# Substitutions in a minibinder against a polymerase beta nucleotidyltransferase domain-containing protein

The target was a polymerase beta nucleotidyltransferase domain-containing protein from Thermoanaerobacterium.

Target sequence: MSIVVHFIICSIKFIGEKYNDIDKMVIYGSRSRGDNRKTSDIDIAVYCKDGSHKGAIYCDLDDINTLLKLDIVFIDDNTDKKLLDNINRDGVII

Starting binder sequence: PSPATQRRITFRIFKGYAEEALRQIRRVRARHAAGEISAAEEEAAIFPIMDKYMTNLKREARRLRAQHGFSEDIIREVAPEIAKMFD

Modelled complex:
Amino acid sequence: MSIVVHFIICSIKFIGEKYNDIDKMVIYGSRSRGDNRKTSDIDIAVYCKDGSHKGAIYCDLDDINTLLKLDIVFIDDNTDKKLLDNINRDGVII
Amino acid sequence: PSPATQRRITFRIFKGYAEEALRQIRRVRARHAAGEISAAEEEAAIFPIMDKYMTNLKREARRLRAQHGFSEDIIREVAPEIAKMFD
């Protein structure tokens, strides 16, 4: 795992520890498979217990100090099944 | 400048900062290998090196866009390529 990706993962883990509402966070897509292209986003799925802090969580994740683009999705009962299948197939719990 | 020229200049500038960060990281890793610091202390020392590196890249990206008219898309293409130096 590259030092750049590790720095971003450490930043994400810190945010996860900050909010009791966060059940887990999962990196998925091309970055989790290791086939990412040079401009690939980092795809993050956030699972919340009740979702009371989604806005604050989003802002903290969006503020991580990187030029890589973060694609943040909050998972709930209405989440597209295709997306859930991708996360379940390729995802890595942080 | 042309897209190719913008990429070349951006790459050169970002590479310089990456090389400095890597020099500092190698020193921290050598201390861990020598038994002078723990793995946890090594990770804690590397984090601020990377934080400063990222801050420097963002500053340069802003300068290239604002002062020299470089494309944000081109700059964003270069950053992940330079990131591979840290693999």

All structures were computed models, and the binding outcomes drawn from them were predictions rather than measurements.

## 1. I25M

I25M, in the binder's first helix, appeared detrimental to predicted binding. I25 had rested against target I3. Methionine is also hydrophobic, but its longer, more flexible chain may have fitted less well; the variant could not be placed reliably on the target. The starting design remained the template, the best design so far.

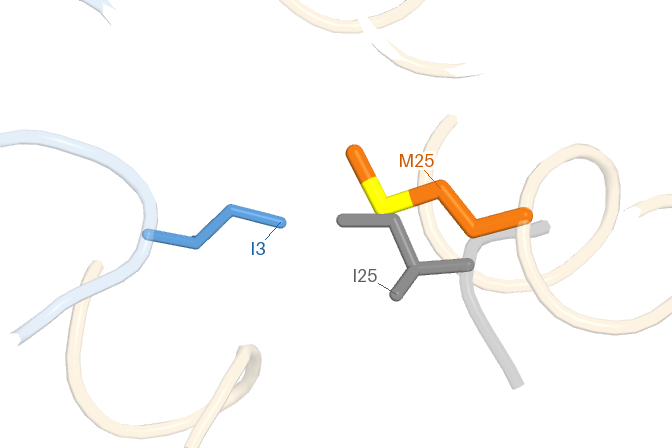
I25M beside target I3, with the old side chain in gray, the new in orange and the target residue in blue. In every panel, a dashed line is a polar contact in that particular model; the text follows the consensus of the predictions, so the two can differ.

## 2. M50V

Carrying M50V in helix 2, the binder formed a predicted interaction that roughly matched the template's. M50 had reached target I3, V4 and F7, whereas the shorter valine met only F7. Methionine's extra reach therefore seemed dispensable, but the substitution was not kept.

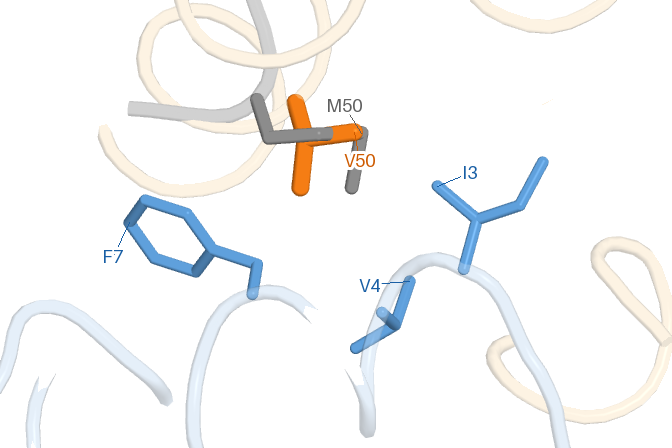
M50V with target I3, V4 and F7.

## 3. K58E

Predicted affinity was severely compromised by K58E. In helix 2, K58 had hydrogen-bonded to target N65 and lain along N65, T66 and L67. Glutamate is shorter, oppositely charged and unable to donate that bond, which may explain why no dependable complex emerged.

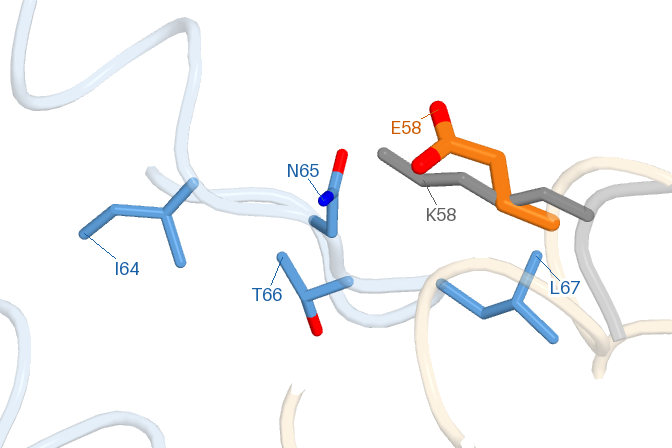
K58E with target I64, N65, T66 and L67.

## 4. F86W

The F86W variant was predicted to engage the target less strongly than the template did. F86, in helix 3, had contacted target I3 and V4 and formed a backbone-to-backbone hydrogen bond with I3. Tryptophan kept only the packing against I3, and binder K58 and P80 also lost contacts, suggesting that the larger ring shifted the binder.

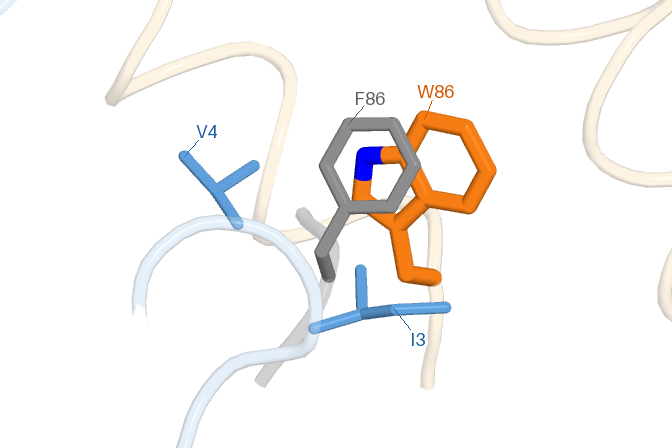
F86W with target I3 and V4.

## 5. F86S

Under F86S, the modelled interface became far weaker. The binder's position was left uncertain, but a small, polar serine probably could not cover target I3 and V4 as the phenyl ring had.

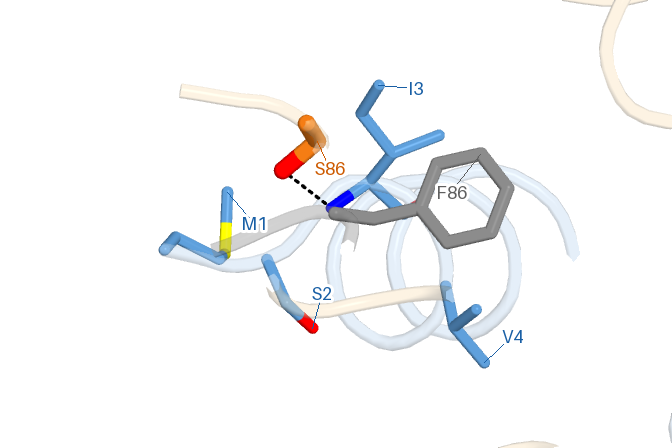
F86S with target M1, S2, I3 and V4.

## 6. M54I

M54I, in helix 2, appeared to harm predicted binding. M54 had touched target F7, N65 and T66, and isoleucine retained N65 and T66. Elsewhere, binder F14, F47 and K58 lost packing against target L67, C10 and N65, respectively. These scattered losses suggested that a side chain branching close to the backbone disturbed how the helix sat.

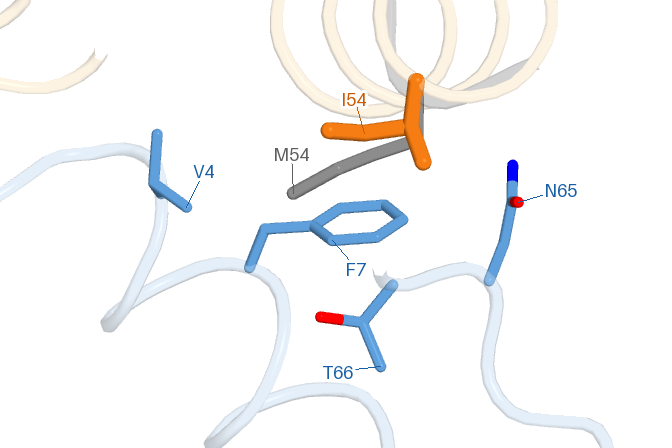
M54I with target V4, F7, N65 and T66.

## 7. L57W

With L57W, the binder's computed interaction was much weaker than the template's. L57, in helix 2, had made a hydrophobic contact with target L67. The variant gave no trustworthy binding geometry, perhaps because the space beside this target loop could not hold an indole ring.

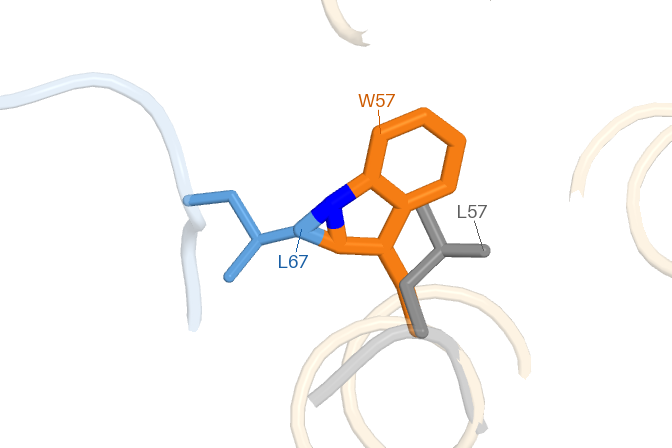
L57W beside target L67.

## 8. F14E

Predicted affinity fell sharply with F14E. Binder F14 had leaned on target L67 from helix 1, and the variant found no well-defined placement. A carboxylate beside that leucine would probably lose its water without gaining a polar partner. The starting design was still the template.

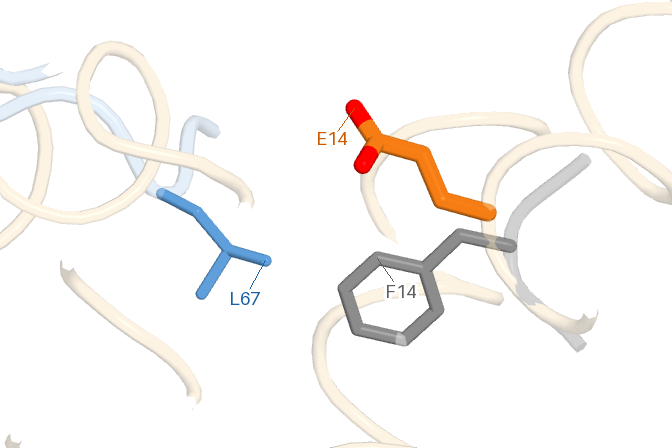
F14E beside target L67, with the variant laid onto the earlier design's pose.

## 9. D51N

The D51N variant was predicted to bind more strongly than the template, and replaced it. Like aspartate, this helix 2 asparagine contacted target F7 and hydrogen-bonded to target N65, including through the backbone. Binder P80 gained contact with target D41, while binder K58 lost target T66. These small shifts did not explain the gain; possibly a neutral amide was easier to bury beside F7 than a charge.

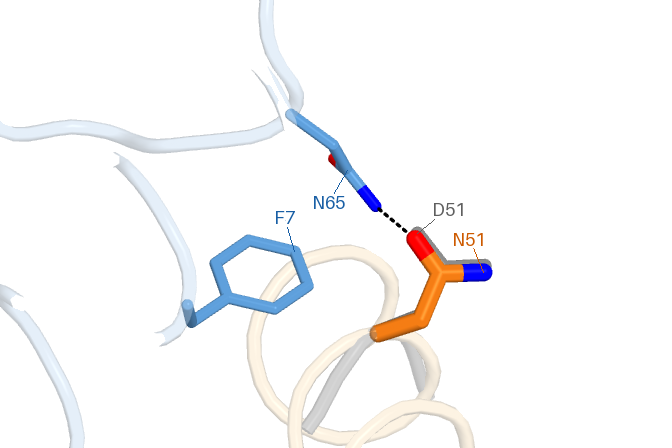
D51N with target F7 and N65.

## 10. F47W

Under F47W, the predicted interface weakened greatly relative to the new template. F47, in helix 2, had sat against F7 and C10 on the target's helix. Tryptophan preserved aromatic character but yielded no reliable arrangement, suggesting a site sensitive to ring size and shape.

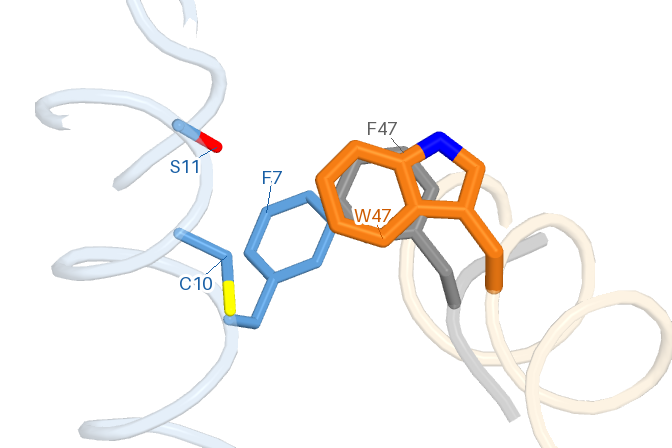
F47W with target F7, C10 and S11.

## 11. E43D

E43D appeared highly detrimental to predicted binding. E43, in helix 2, had lain against target H6 and hydrogen-bonded to it, whereas aspartate scarcely reached it. The backbone bond from binder F86 to target I3 also disappeared, as did contacts of binder P80 and D87 with target D41 and S2. Since the charge was unchanged, side-chain length was the likely cause.

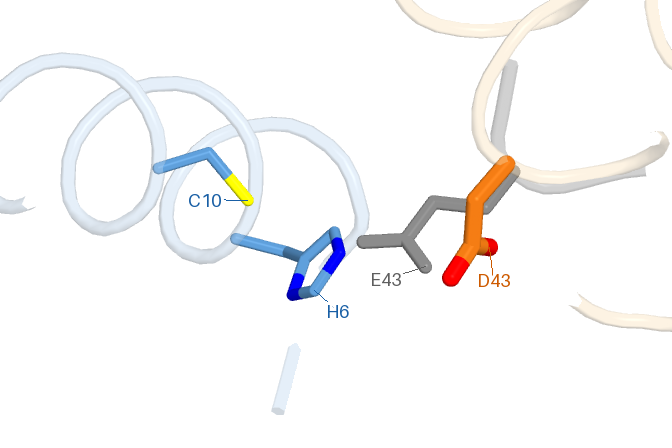
E43D with target H6 and C10.

## 12. F47S

Carrying F47S, the binder formed a far weaker predicted interaction than the template did. Serine removed the ring that had covered target F7 and C10, and the complex could not be modelled with confidence. Together with F47W, this implied a need for hydrophobic bulk of about phenylalanine's size.

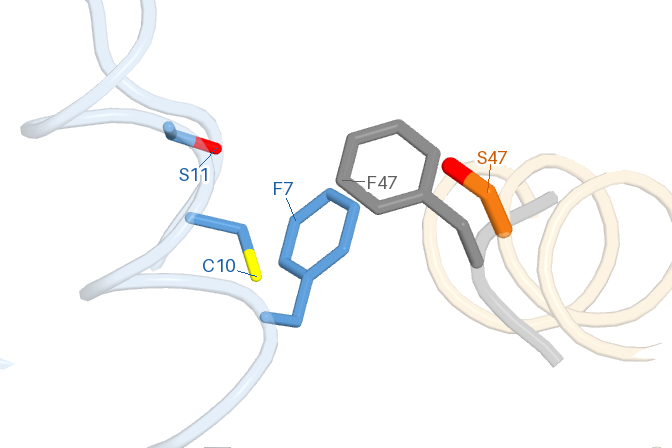
F47S with target F7, C10 and S11.

## 13. P80R

Predicted affinity improved with P80R, which was carried forward alongside D51N. In helix 3, proline had touched target D41 and L68. Arginine gave up L68 but stayed against D41 and formed a salt bridge with it. That charge pairing plausibly outweighed both this loss and the lost contact between binder D87 and target S2. Removing proline may also have steadied the helix.

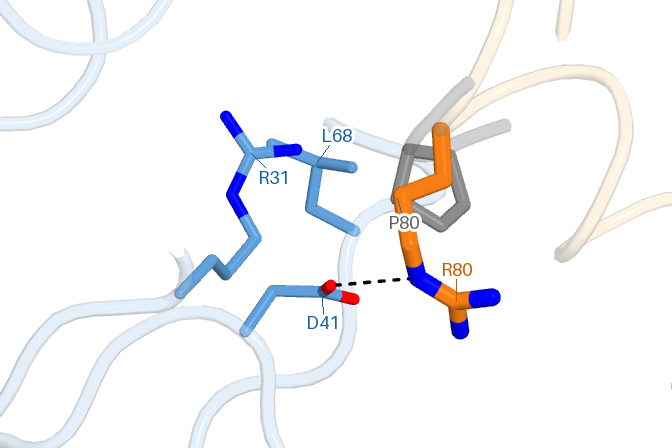
P80R with target R31, D41 and L68.

## 14. M54G

The M54G variant was predicted to engage the target more strongly, and became the template. M54 had by then contacted target V4, F7, N65 and T66; glycine only grazed N65. Binder K58 gained hydrogen bonds to the backbone of target D63 and I64 while leaving L67, and binder N51 lost its backbone bond to target N65. Removing the side chain may have let helix 2 settle better against the target loop, which branched isoleucine had apparently hindered.

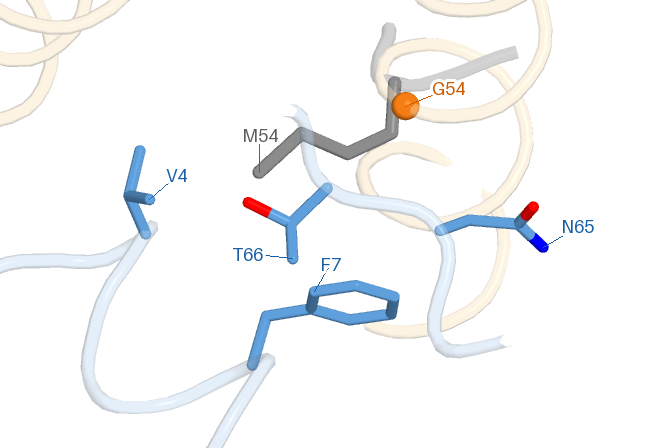
M54G with target V4, F7, N65 and T66.

## 15. A83K

Under A83K, the modelled interface became neither clearly stronger nor weaker. A83, in helix 3, had only brushed target V4. Lysine lay against target V4 and L68, and binder K58 regained target L67. The cost of confining a flexible, charged chain may have offset these contacts, and alanine was retained.

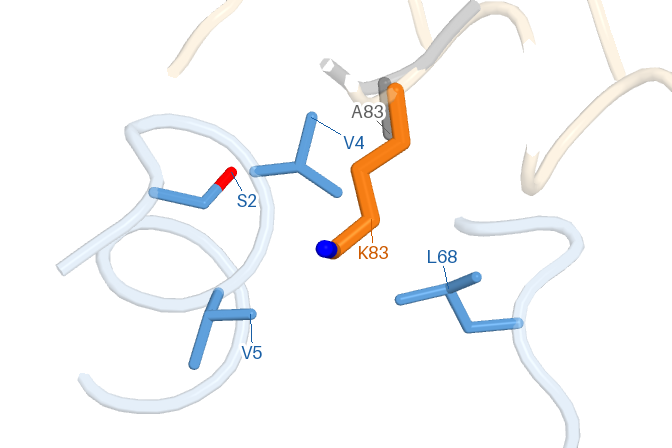
A83K with target S2, V4, V5 and L68.

## 16. I9T

I9T appeared inconsequential for predicted binding and was not adopted. Neither residue at this helix 1 position made lasting contact with the target, which probably explained why a smaller, more polar side chain was tolerated.

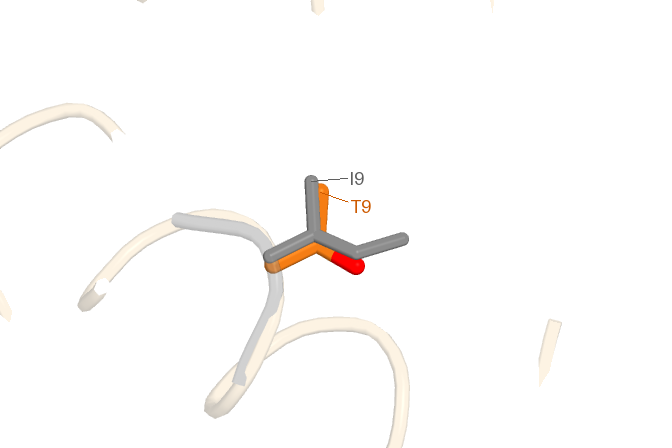
I9T, with no target residue close enough to be drawn.

## 17. F14I

With F14I, the binder's computed interaction was about equal to that of the template, which stayed unchanged. Isoleucine made only marginal contact with target L67, where binder F14 had rested. Set against F14E, this suggested that nonpolar character mattered more here than the ring itself.

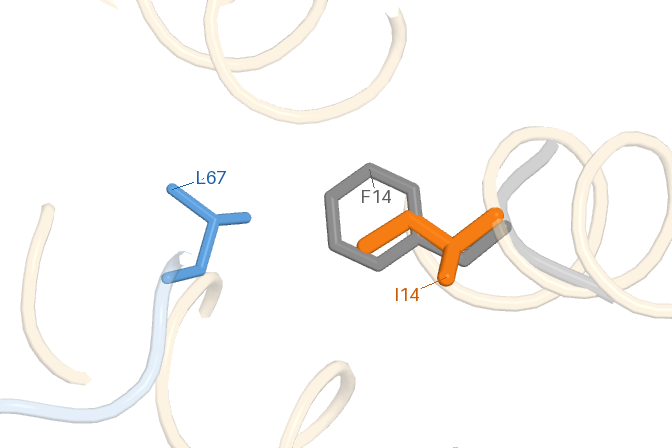
F14I beside target L67.

## 18. F86P

Predicted affinity was heavily compromised by F86P. Proline made no persistent target contact, losing the packing against target I3 and V4 and the backbone bond to I3. Binder K58 exchanged its bond to target D63 for contacts with T66 and L67, and binder A83 gained a backbone bond to target S2. These changes apparently could not compensate for a residue lacking both an aromatic ring and an amide hydrogen.

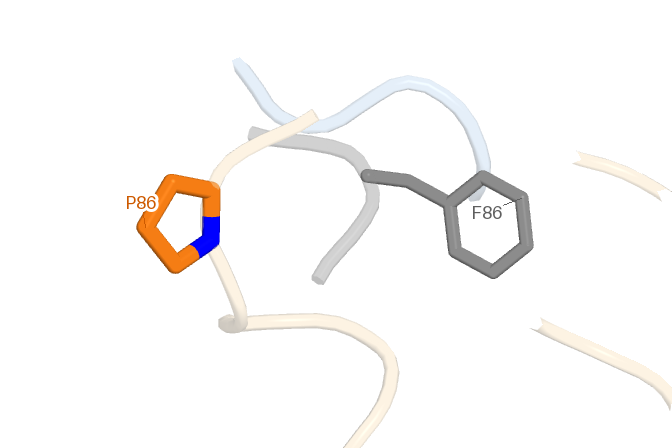
F86P, with the old binder laid onto the new pose and no target residue close enough to be drawn.

## The resulting design and the target's preferences

The best design carried D51N, M54G and P80R. It was predicted to bind far better than the starting design, through a confidently modelled interface.

Final binder sequence: PSPATQRRITFRIFKGYAEEALRQIRRVRARHAAGEISAAEEEAAIFPIMNKYGTNLKREARRLRAQHGFSEDIIREVAREIAKMFD

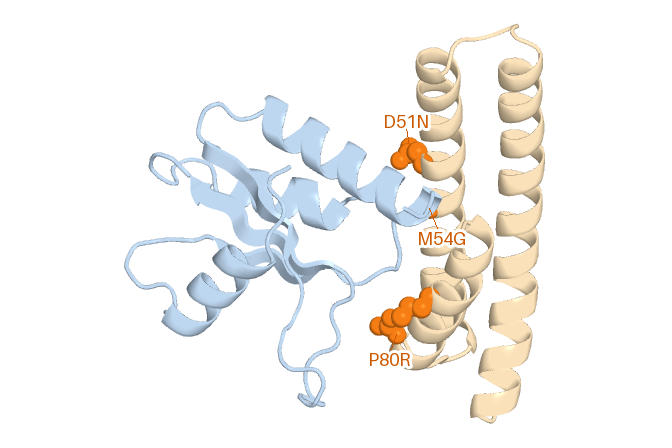
The whole final complex, with the target in pale blue, the binder in pale orange and the side chains that differ from the start as orange spheres.

Along the target's N-terminal helix, the predictions favored closely sized hydrophobic residues: binder F47 against target F7, C10 and F14, binder F86 against target I3 and V4 with its backbone bond intact, and binder I25 beside target I3. Around target L67, they favored leucine at binder position 57 and a nonpolar residue at 14. Binder positions 9, 50 and 83 tolerated the substitutions tried.

Among polar contacts, the predictions favored a glutamate at binder position 43 to reach target H6, a neutral amide at 51 beside target N65, lysine at 58 for the backbone of target D63 and I64, and arginine at 80 opposite target D41. At binder position 54, glycine ranked above methionine, and methionine above isoleucine. The binder changes they disfavored most were tryptophan at 47 or 57, serine at 47 or 86, proline at 86, a negative charge at 14 or 58, and a shortened acid at 43; methionine at 25 and tryptophan at 86 carried smaller but clear predicted penalties.